# Mutating a nanobody against a Campylobacter DUF493 protein

The site on this DUF493 domain-containing protein from Campylobacter posed a problem of mixed chemistry. Aromatic rings, a proline and a leucine offered nonpolar surface, but they lay beside several acidic side chains with an arginine and a lysine among them. A binder had to cover the nonpolar part while accommodating charges of both signs.

Target sequence: MANICDLNGKPDIKYPIFWEYKVIFDASEDANAKISQIVKDREHKVKFSKFSKDEKYASYDVSVLVFSEEERLEIFSALKHSAKYVL

Starting nanobody (VHH): QVQLQESGGGLVQAGGSLRLSCAASGTIFEILGTGWYRQAPGKEREFVATIDRRGYTRYADSVKGRFTISRDNAKNTVYLQMNSLKPEDTAVYYCAVVVRLKSGGTTSEAYWGQGTQVTVSS

Folding the sequences together gives this model.
Amino acid sequence: MANICDLNGKPDIKYPIFWEYKVIFDASEDANAKISQIVKDREHKVKFSKFSKDEKYASYDVSVLVFSEEERLEIFSALKHSAKYVL
Amino acid sequence: QVQLQESGGGLVQAGGSLRLSCAASGTIFEILGTGWYRQAPGKEREFVATIDRRGYTRYADSVKGRFTISRDNAKNTVYLQMNSLKPEDTAVYYCAVVVRLKSGGTTSEAYWGQGTQVTVSS
Repeated sequence: MANICDLNGKPDIKYPIFWEYKVIFDASEDANAKISQIVKDREHKVKFSKFSKDEKYASYDVSVLVFSEEERLEIFSALKHSAKYVL
Repeated sequence: QVQLQESGGGLVQAGGSLRLSCAASGTIFEILGTGWYRQAPGKEREFVATIDRRGYTRYADSVKGRFTISRDNAKNTVYLQMNSLKPEDTAVYYCAVVVRLKSGGTTSEAYWGQGTQVTVSS
């Protein structure tokens, strides 16, 4: 049985909205600098969340004001290219 | 708490121009950004243009080079200059403003105008 919700092909997001990305970088990286290069002058907040159990990785909550799905997905793609993981 | 007044819509022939205005008033500490959206009959509302707090702009691909968003901070007013209009631009145009209501607050709210009709005849 396909347990994929065919009726949920896209999230029903009402823009404009502050969207929250959760991103993971190597603990040795300057995550704030990399995130800043991606979000640039957009209204945003970056908050450290926690280290991984072995302290190899650091996670951050990145809240960004976005005005469209295209913008939201552009930021997601840029974060995914730069970060170790994006959740 | 915040009121938006849209104006400038109307009927125009293809190739013509219109300038929309979105004036914000009420209890506002800071405007974080303003966006224009449009909705044609039977279609989903779509993004048109935005200007953020620092004055940087973004446009939907369908309007790049024809529409220009600008801001007059003294009047808390955002404008959408629409040139080279096409019948496909026919829609109700809405502005949305994201504001911070008080100093030191972490909350923001989006407010919407009532919409203004733009009709482009061929």

Nothing was tested at the bench, and all structures and effects on binding are a model's predictions. Residues are numbered sequentially along each chain, without an antibody numbering scheme. A script chose the mutations, and each mutant was built from and compared with the best design so far, called the reference. Mutations always refer to the nanobody.

## Tyr56Gln

Tyr56, in CDR2, lay against target Asp41 and hydrogen-bonded to it. Its replacement by glutamine was predicted to be tolerated, with about the same binding. Gln56 found no lasting partner, which suggested that the tyrosine's contacts were dispensable here. The starting design remained the reference.

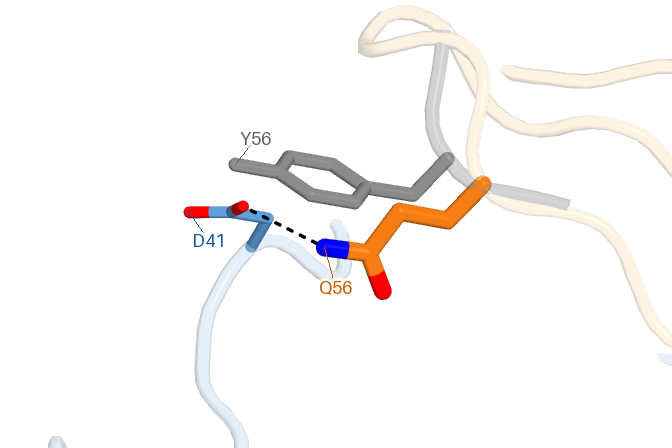
Tyr56Gln beside target Asp41, with the old side chain gray, the new one orange and the target blue. Only one of the repeated predictions is pictured each time, with dashes for its possible hydrogen bonds; some don't hold up in repeat predictions, and the text doesn't count them.

## Leu32Asp + Ala110Arg

Leu32, in CDR1, rested on target Phe18 and Glu43, while Ala110, in CDR3, grazed target Pro16. The pair was predicted to be severely damaging, and no reliable complex emerged. An aspartate would plausibly suit neither an aromatic ring nor a neighbouring glutamate, but the bulky arginine could also have been responsible.

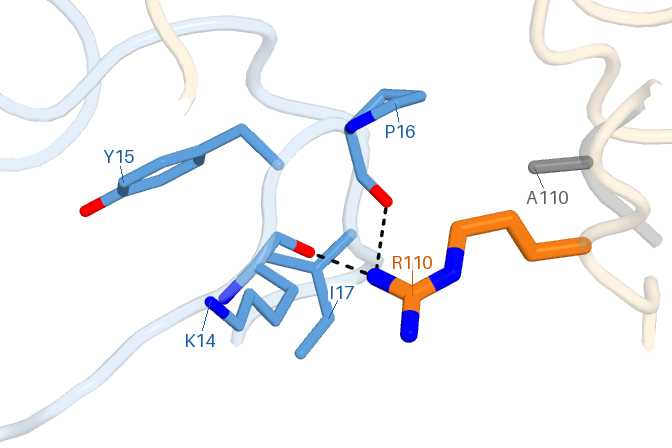
Ala110Arg near target Lys14, Tyr15, Pro16 and Ile17.

## Gly33Tyr + Arg53Tyr

Gly33, in CDR1, just reached target Phe67, and Arg53, in CDR2, formed a salt bridge with target Glu43. Tyrosines at both positions were predicted to impair binding greatly. The model could not place this mutant with confidence. Crowding at position 33, loss of the charge pair, or both could explain the result.

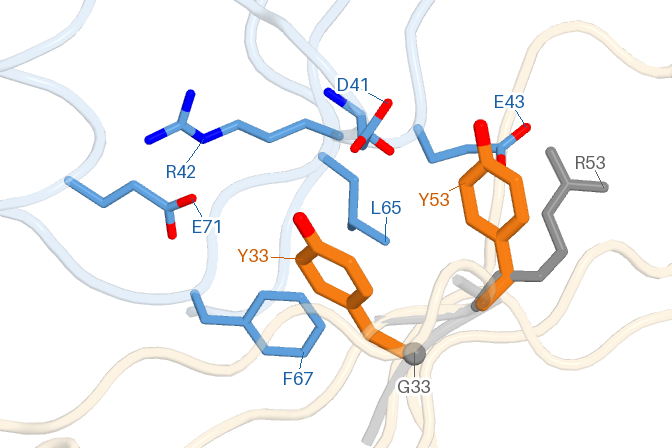
Gly33Tyr + Arg53Tyr laid onto the reference pose, with target Asp41, Arg42, Glu43, Leu65, Phe67 and Glu71.

## Arg58Gly + Ala110Thr

Arg58, in CDR2, leaned on target Glu71 but also sat near the like charge of target Arg42. Ala110 had only a glancing contact with target Pro16. This combination was predicted to be advantageous and became the reference.

Gly58 made no consistent contact, whereas Thr110 packed against Pro16. Nanobody Asp52 gained a hydrogen bond to the target's Glu43 backbone, and Tyr56 gained packing and a hydrogen bond with Arg42, although Tyr37 lost its contact with target Tyr15. Better coverage of the proline or relief of repulsion may have helped, but the two could not be separated.

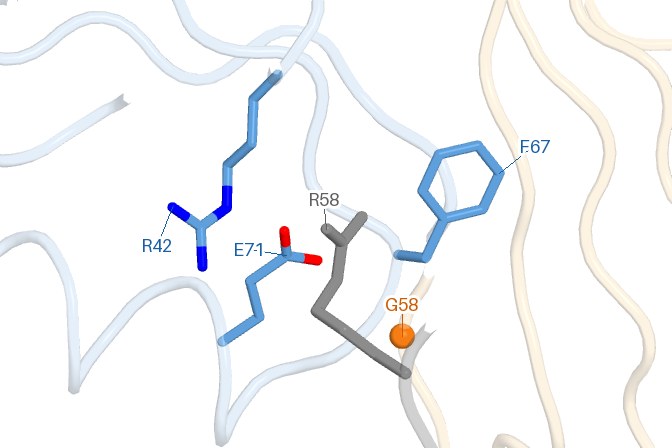
Arg58Gly near target Arg42, Phe67 and Glu71.

## Leu32Met + Tyr56Ser

Leu32 still touched target Phe18 and Glu43, and Tyr56 now lay against target Asp41 and Arg42, hydrogen-bonding to the latter. Changing both was predicted to be highly damaging. No dependable pose remained to explain why. Methionine may have fitted less well than the branched leucine, or serine may have left too much surface uncovered.

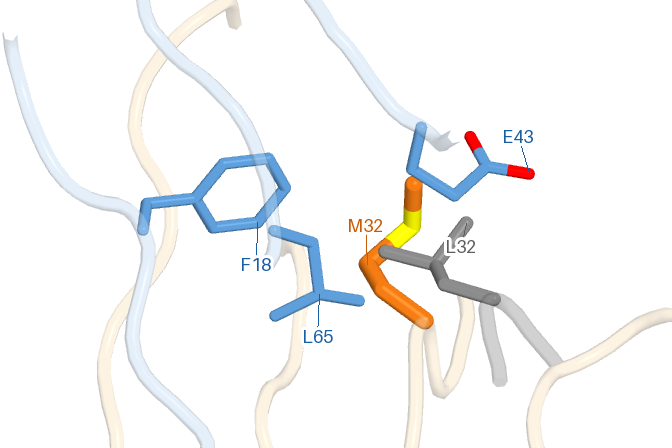
Leu32Met beside target Phe18, Glu43 and Leu65.

## Arg53Ser

This mutation alone replaced the arginine that paired with target Glu43. It was predicted to impair binding severely, leaving the nanobody without a well-defined position. Serine is short and neutral, so the likely cause was the loss of a positive charge able to reach the glutamate.

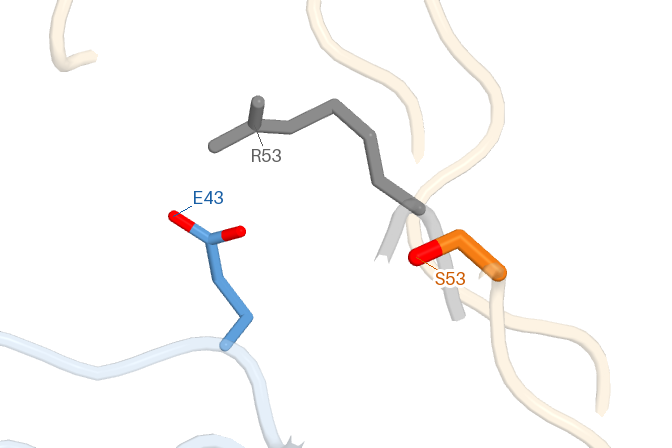
Arg53Ser beside target Glu43.

## Gly33Arg

Gly33 brushed target Leu65 and Phe67 in the reference. Arginine here was predicted to be very damaging, and the complex could not be modelled confidently. Since this was the only mutation, the result suggested that there was little room for a large side chain, or that the loop needed glycine's backbone freedom.

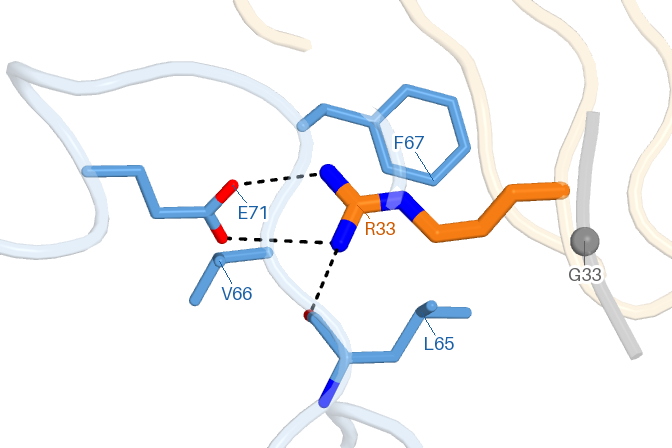
Gly33Arg near target Leu65, Val66, Phe67 and Glu71.

## Asp52Ile + Gly58Arg

Asp52, in CDR2, touched target Arg42 and hydrogen-bonded to the backbone of target Glu43, while Gly58 had no regular partner. Together the mutations were predicted to improve binding, and the mutant became the reference, still carrying Thr110.

Ile52 packed against both Arg42 and target Phe67. The restored Arg58 again lay near Arg42 and against target Glu71, but now formed salt bridges with the helical target residues Glu70 and Glu74. Nanobody Arg53 added packing with Glu43, Tyr56 left target Asp41, and Arg100 moved away from the like charge of target Lys45. Extra nonpolar contact and the new charge pairs were both plausible contributors.

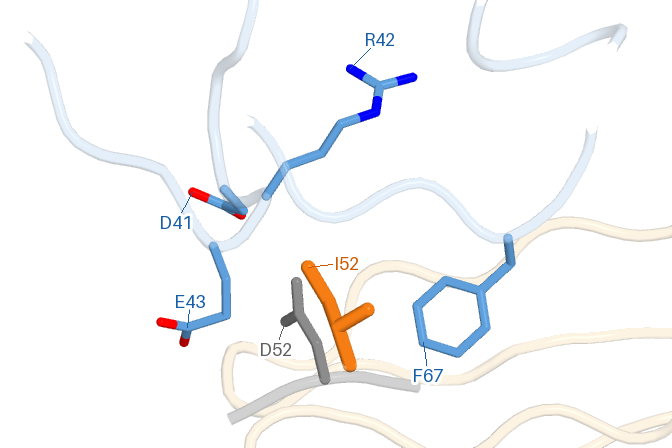
Asp52Ile among target Asp41, Arg42, Glu43 and Phe67.

## Arg58Gln + Thr110Gln

Arg58 bridged to target Glu70 and Glu74, and Thr110 rested on target Pro16. The double glutamine mutant was predicted to be damaging. Gln58 kept the contact with target Glu71 but offered Glu74 only a hydrogen bond. Gln110 stayed on Pro16 and hydrogen-bonded to its backbone, while nanobody Leu32 lost target Phe18. The new hydrogen bonds apparently did not repay these losses, though neither mutation could be blamed alone.

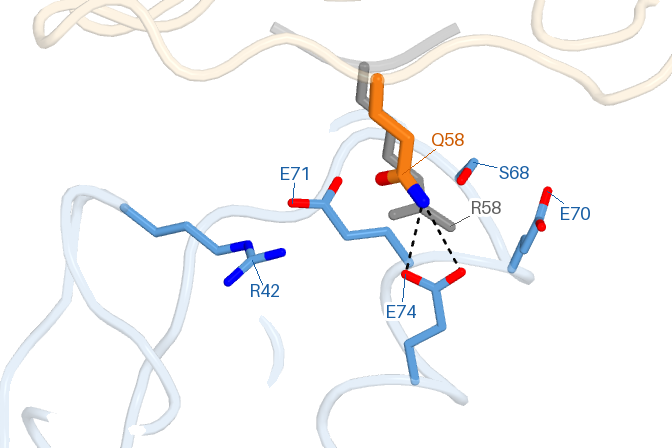
Arg58Gln near target Arg42, Ser68, Glu70, Glu71 and Glu74.

## Arg58Tyr

Here only Arg58 changed, with its salt bridges to the target helix and its proximity to target Arg42. Tyrosine was predicted to impair binding. It packed against Glu71 and hydrogen-bonded to Glu74, much as glutamine had. In this reference, attraction to the glutamates probably outweighed repulsion from Arg42.

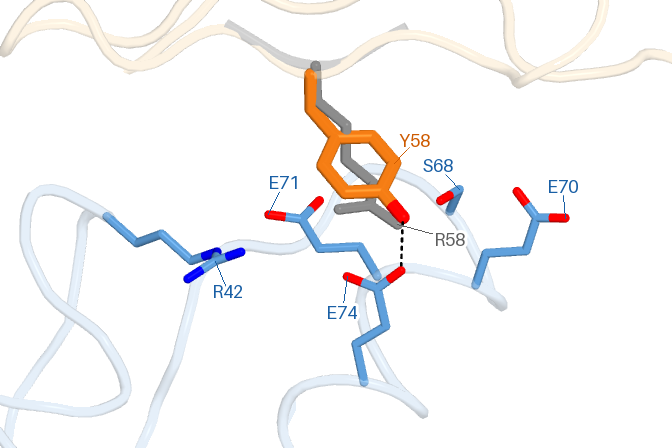
Arg58Tyr near target Arg42, Ser68, Glu70, Glu71 and Glu74.

## Gly35Glu + Ser108Phe

Gly35, in CDR1, skimmed target Phe67, and Ser108, in CDR3, skimmed target Phe18. Enlarging both was predicted to be strongly damaging, and no trustworthy pose was found. A carboxylate forced against Phe67 or an ill-fitting ring beside Phe18 might each have disrupted the interface.

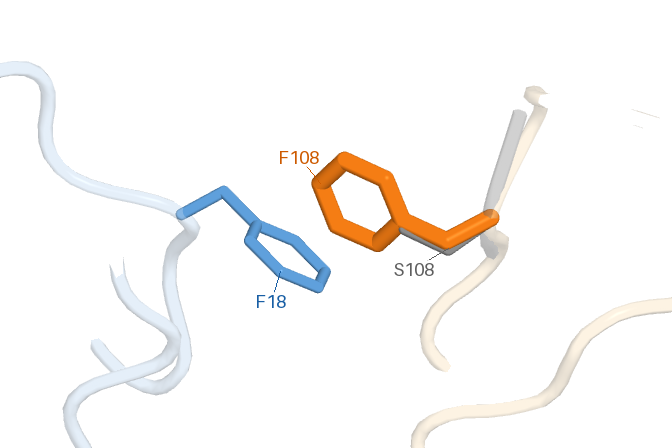
Ser108Phe laid onto the reference pose, beside target Phe18.

## Thr50Ile + Tyr56Lys

Thr50, in CDR2, sat on target Phe67, while Tyr56 packed against and hydrogen-bonded to target Arg42. These mutations were predicted to impair binding. Ile50 kept the Phe67 contact and Lys56 lay against target Asp41. Nanobody Arg100 gained a salt bridge with target Glu43, but Ile52 lost Arg42 and Arg58 lost its bridge to target Glu70. Either the larger residue at 50 or the added positive charge may have shifted CDR2 unfavourably.

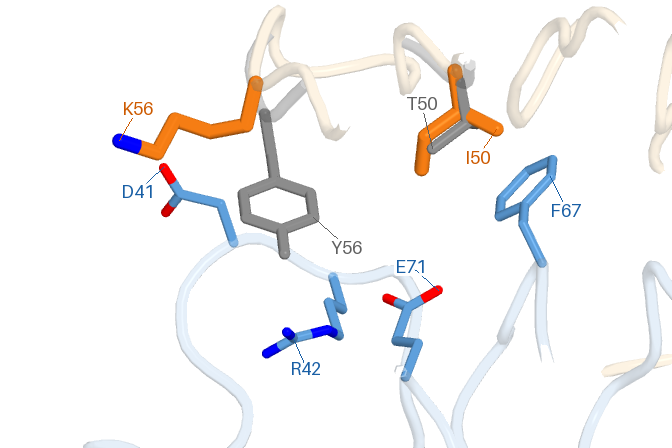
Thr50Ile + Tyr56Lys with target Asp41, Arg42, Phe67 and Glu71.

## Gly33Phe + Arg58Trp

Gly33 lay at the edge of target Phe67, and Arg58 paired with target Glu70 and Glu74. Introducing aromatic rings at both was predicted to be severely damaging. The binding mode became uncertain, as with the earlier large residues at 33, although the missing charge at 58 may have contributed.

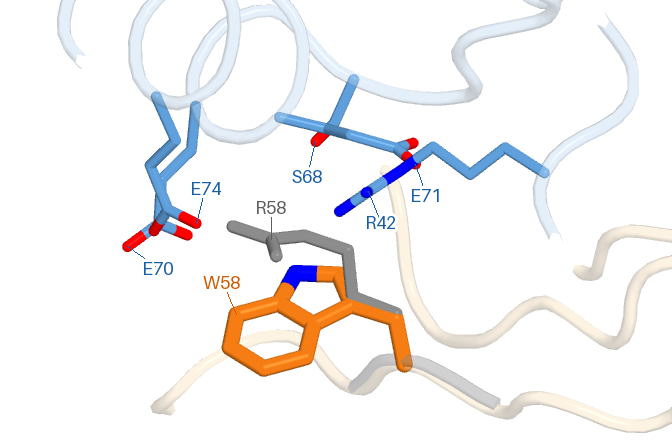
Arg58Trp laid onto the reference pose, with target Arg42, Ser68, Glu70, Glu71 and Glu74.

## Ile52Asp + Arg58Asn

Ile52 covered parts of target Arg42 and Phe67, and Arg58 reached the target's helical glutamates. A large impairment of binding was predicted for this pair. Asp52 recovered its hydrogen bond to the Glu43 backbone, but Asn58 only grazed Glu71. New packing of nanobody Tyr56 on target Asp41 and Ser108 on target Phe18 seemingly could not replace the lost nonpolar contact and salt bridges.

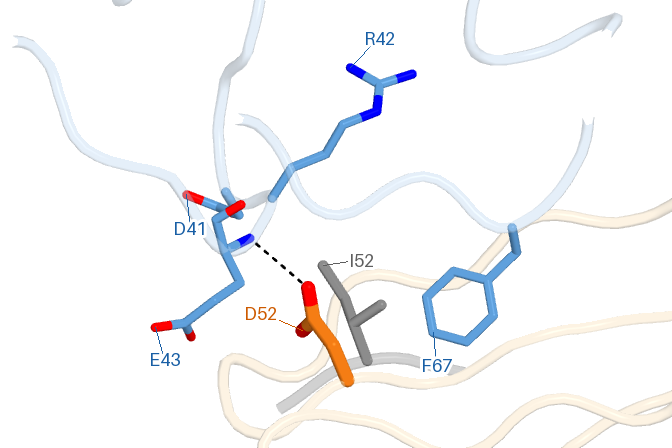
Ile52Asp among target Asp41, Arg42, Glu43 and Phe67.

## Tyr56Gln with Ile52 and Thr110

In this reference, Tyr56 packed against target Arg42 and hydrogen-bonded to it. Glutamine was predicted to be advantageous, and the mutant became the reference. Gln56 made only light contact with target Asp41 and Arg42, and nanobody Arg58 lost its bridge to target Glu70, so the contacts did not explain the gain. The same mutation had been neutral in the starting design, indicating that its effect depended on the surrounding sequence.

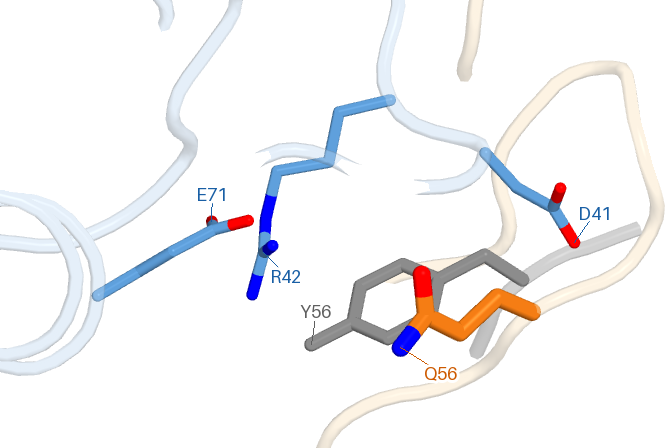
Tyr56Gln near target Asp41, Arg42 and Glu71.

## Ile52Asp

Ile52, lying against target Arg42 and Phe67, was reverted on its own. This was predicted to be highly damaging. Asp52 held no stable contact, and nanobody Arg53 lost its packing with target Glu43. The position appeared to favour nonpolar bulk over a negative charge, even with a target arginine nearby.

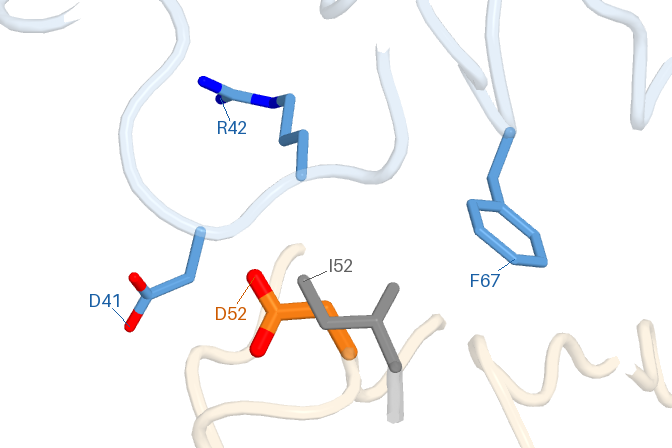
Ile52Asp near target Asp41, Arg42 and Phe67.

## Arg53Thr

Arg53 both packed against target Glu43 and formed a salt bridge with it. Threonine was predicted to impair binding and had no persistent contact with the target. The loss was milder than with serine in an earlier reference, but again pointed to a need for a long, positive side chain.

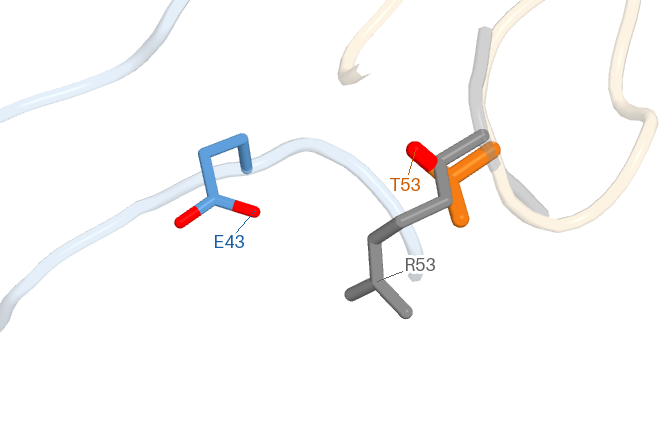
Arg53Thr beside target Glu43.

## The final design

The best design carried Asp52Ile + Tyr56Gln + Ala110Thr, with Arg58 restored. It was predicted to bind far better than the starting nanobody, through a confidently modelled interface.

Final sequence: QVQLQESGGGLVQAGGSLRLSCAASGTIFEILGTGWYRQAPGKEREFVATIIRRGQTRYADSVKGRFTISRDNAKNTVYLQMNSLKPEDTAVYYCAVVVRLKSGGTTSETYWGQGTQVTVSS

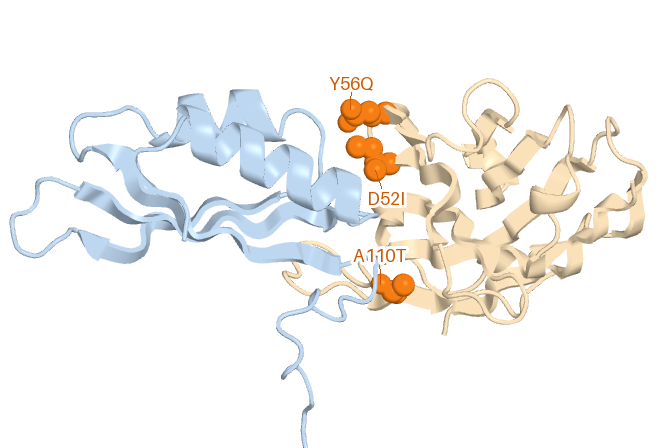
The final complex, with the target pale blue, the nanobody pale orange and side chains that differ from the start as orange spheres.

## What the target wants from a binder

The predictions favoured nonpolar coverage of target Phe67, supplied by nanobody Phe47, Thr50, Ile52 and Val98, with Tyr37 hydrogen-bonding to its backbone. Isoleucine at 52 had the clearest support among these. Target Pro16 was covered by Tyr37, Ala96, Val98, Thr110 and Trp112, and target Phe18 by Leu32, although none of these nanobody positions was varied alone.

Around that core, the predictions favoured arginines reaching target acids: Arg53 for Glu43 and, alongside Ile52, Arg58 for Glu74. Arg54 paired with target Asp41 but was never mutated. At 56, glutamine matched or surpassed tyrosine despite making little contact.

The predictions argued against large side chains at 33, aspartate in place of Ile52, short neutral residues at 53, and giving up the charge at 58 once it reached the target's helical glutamates.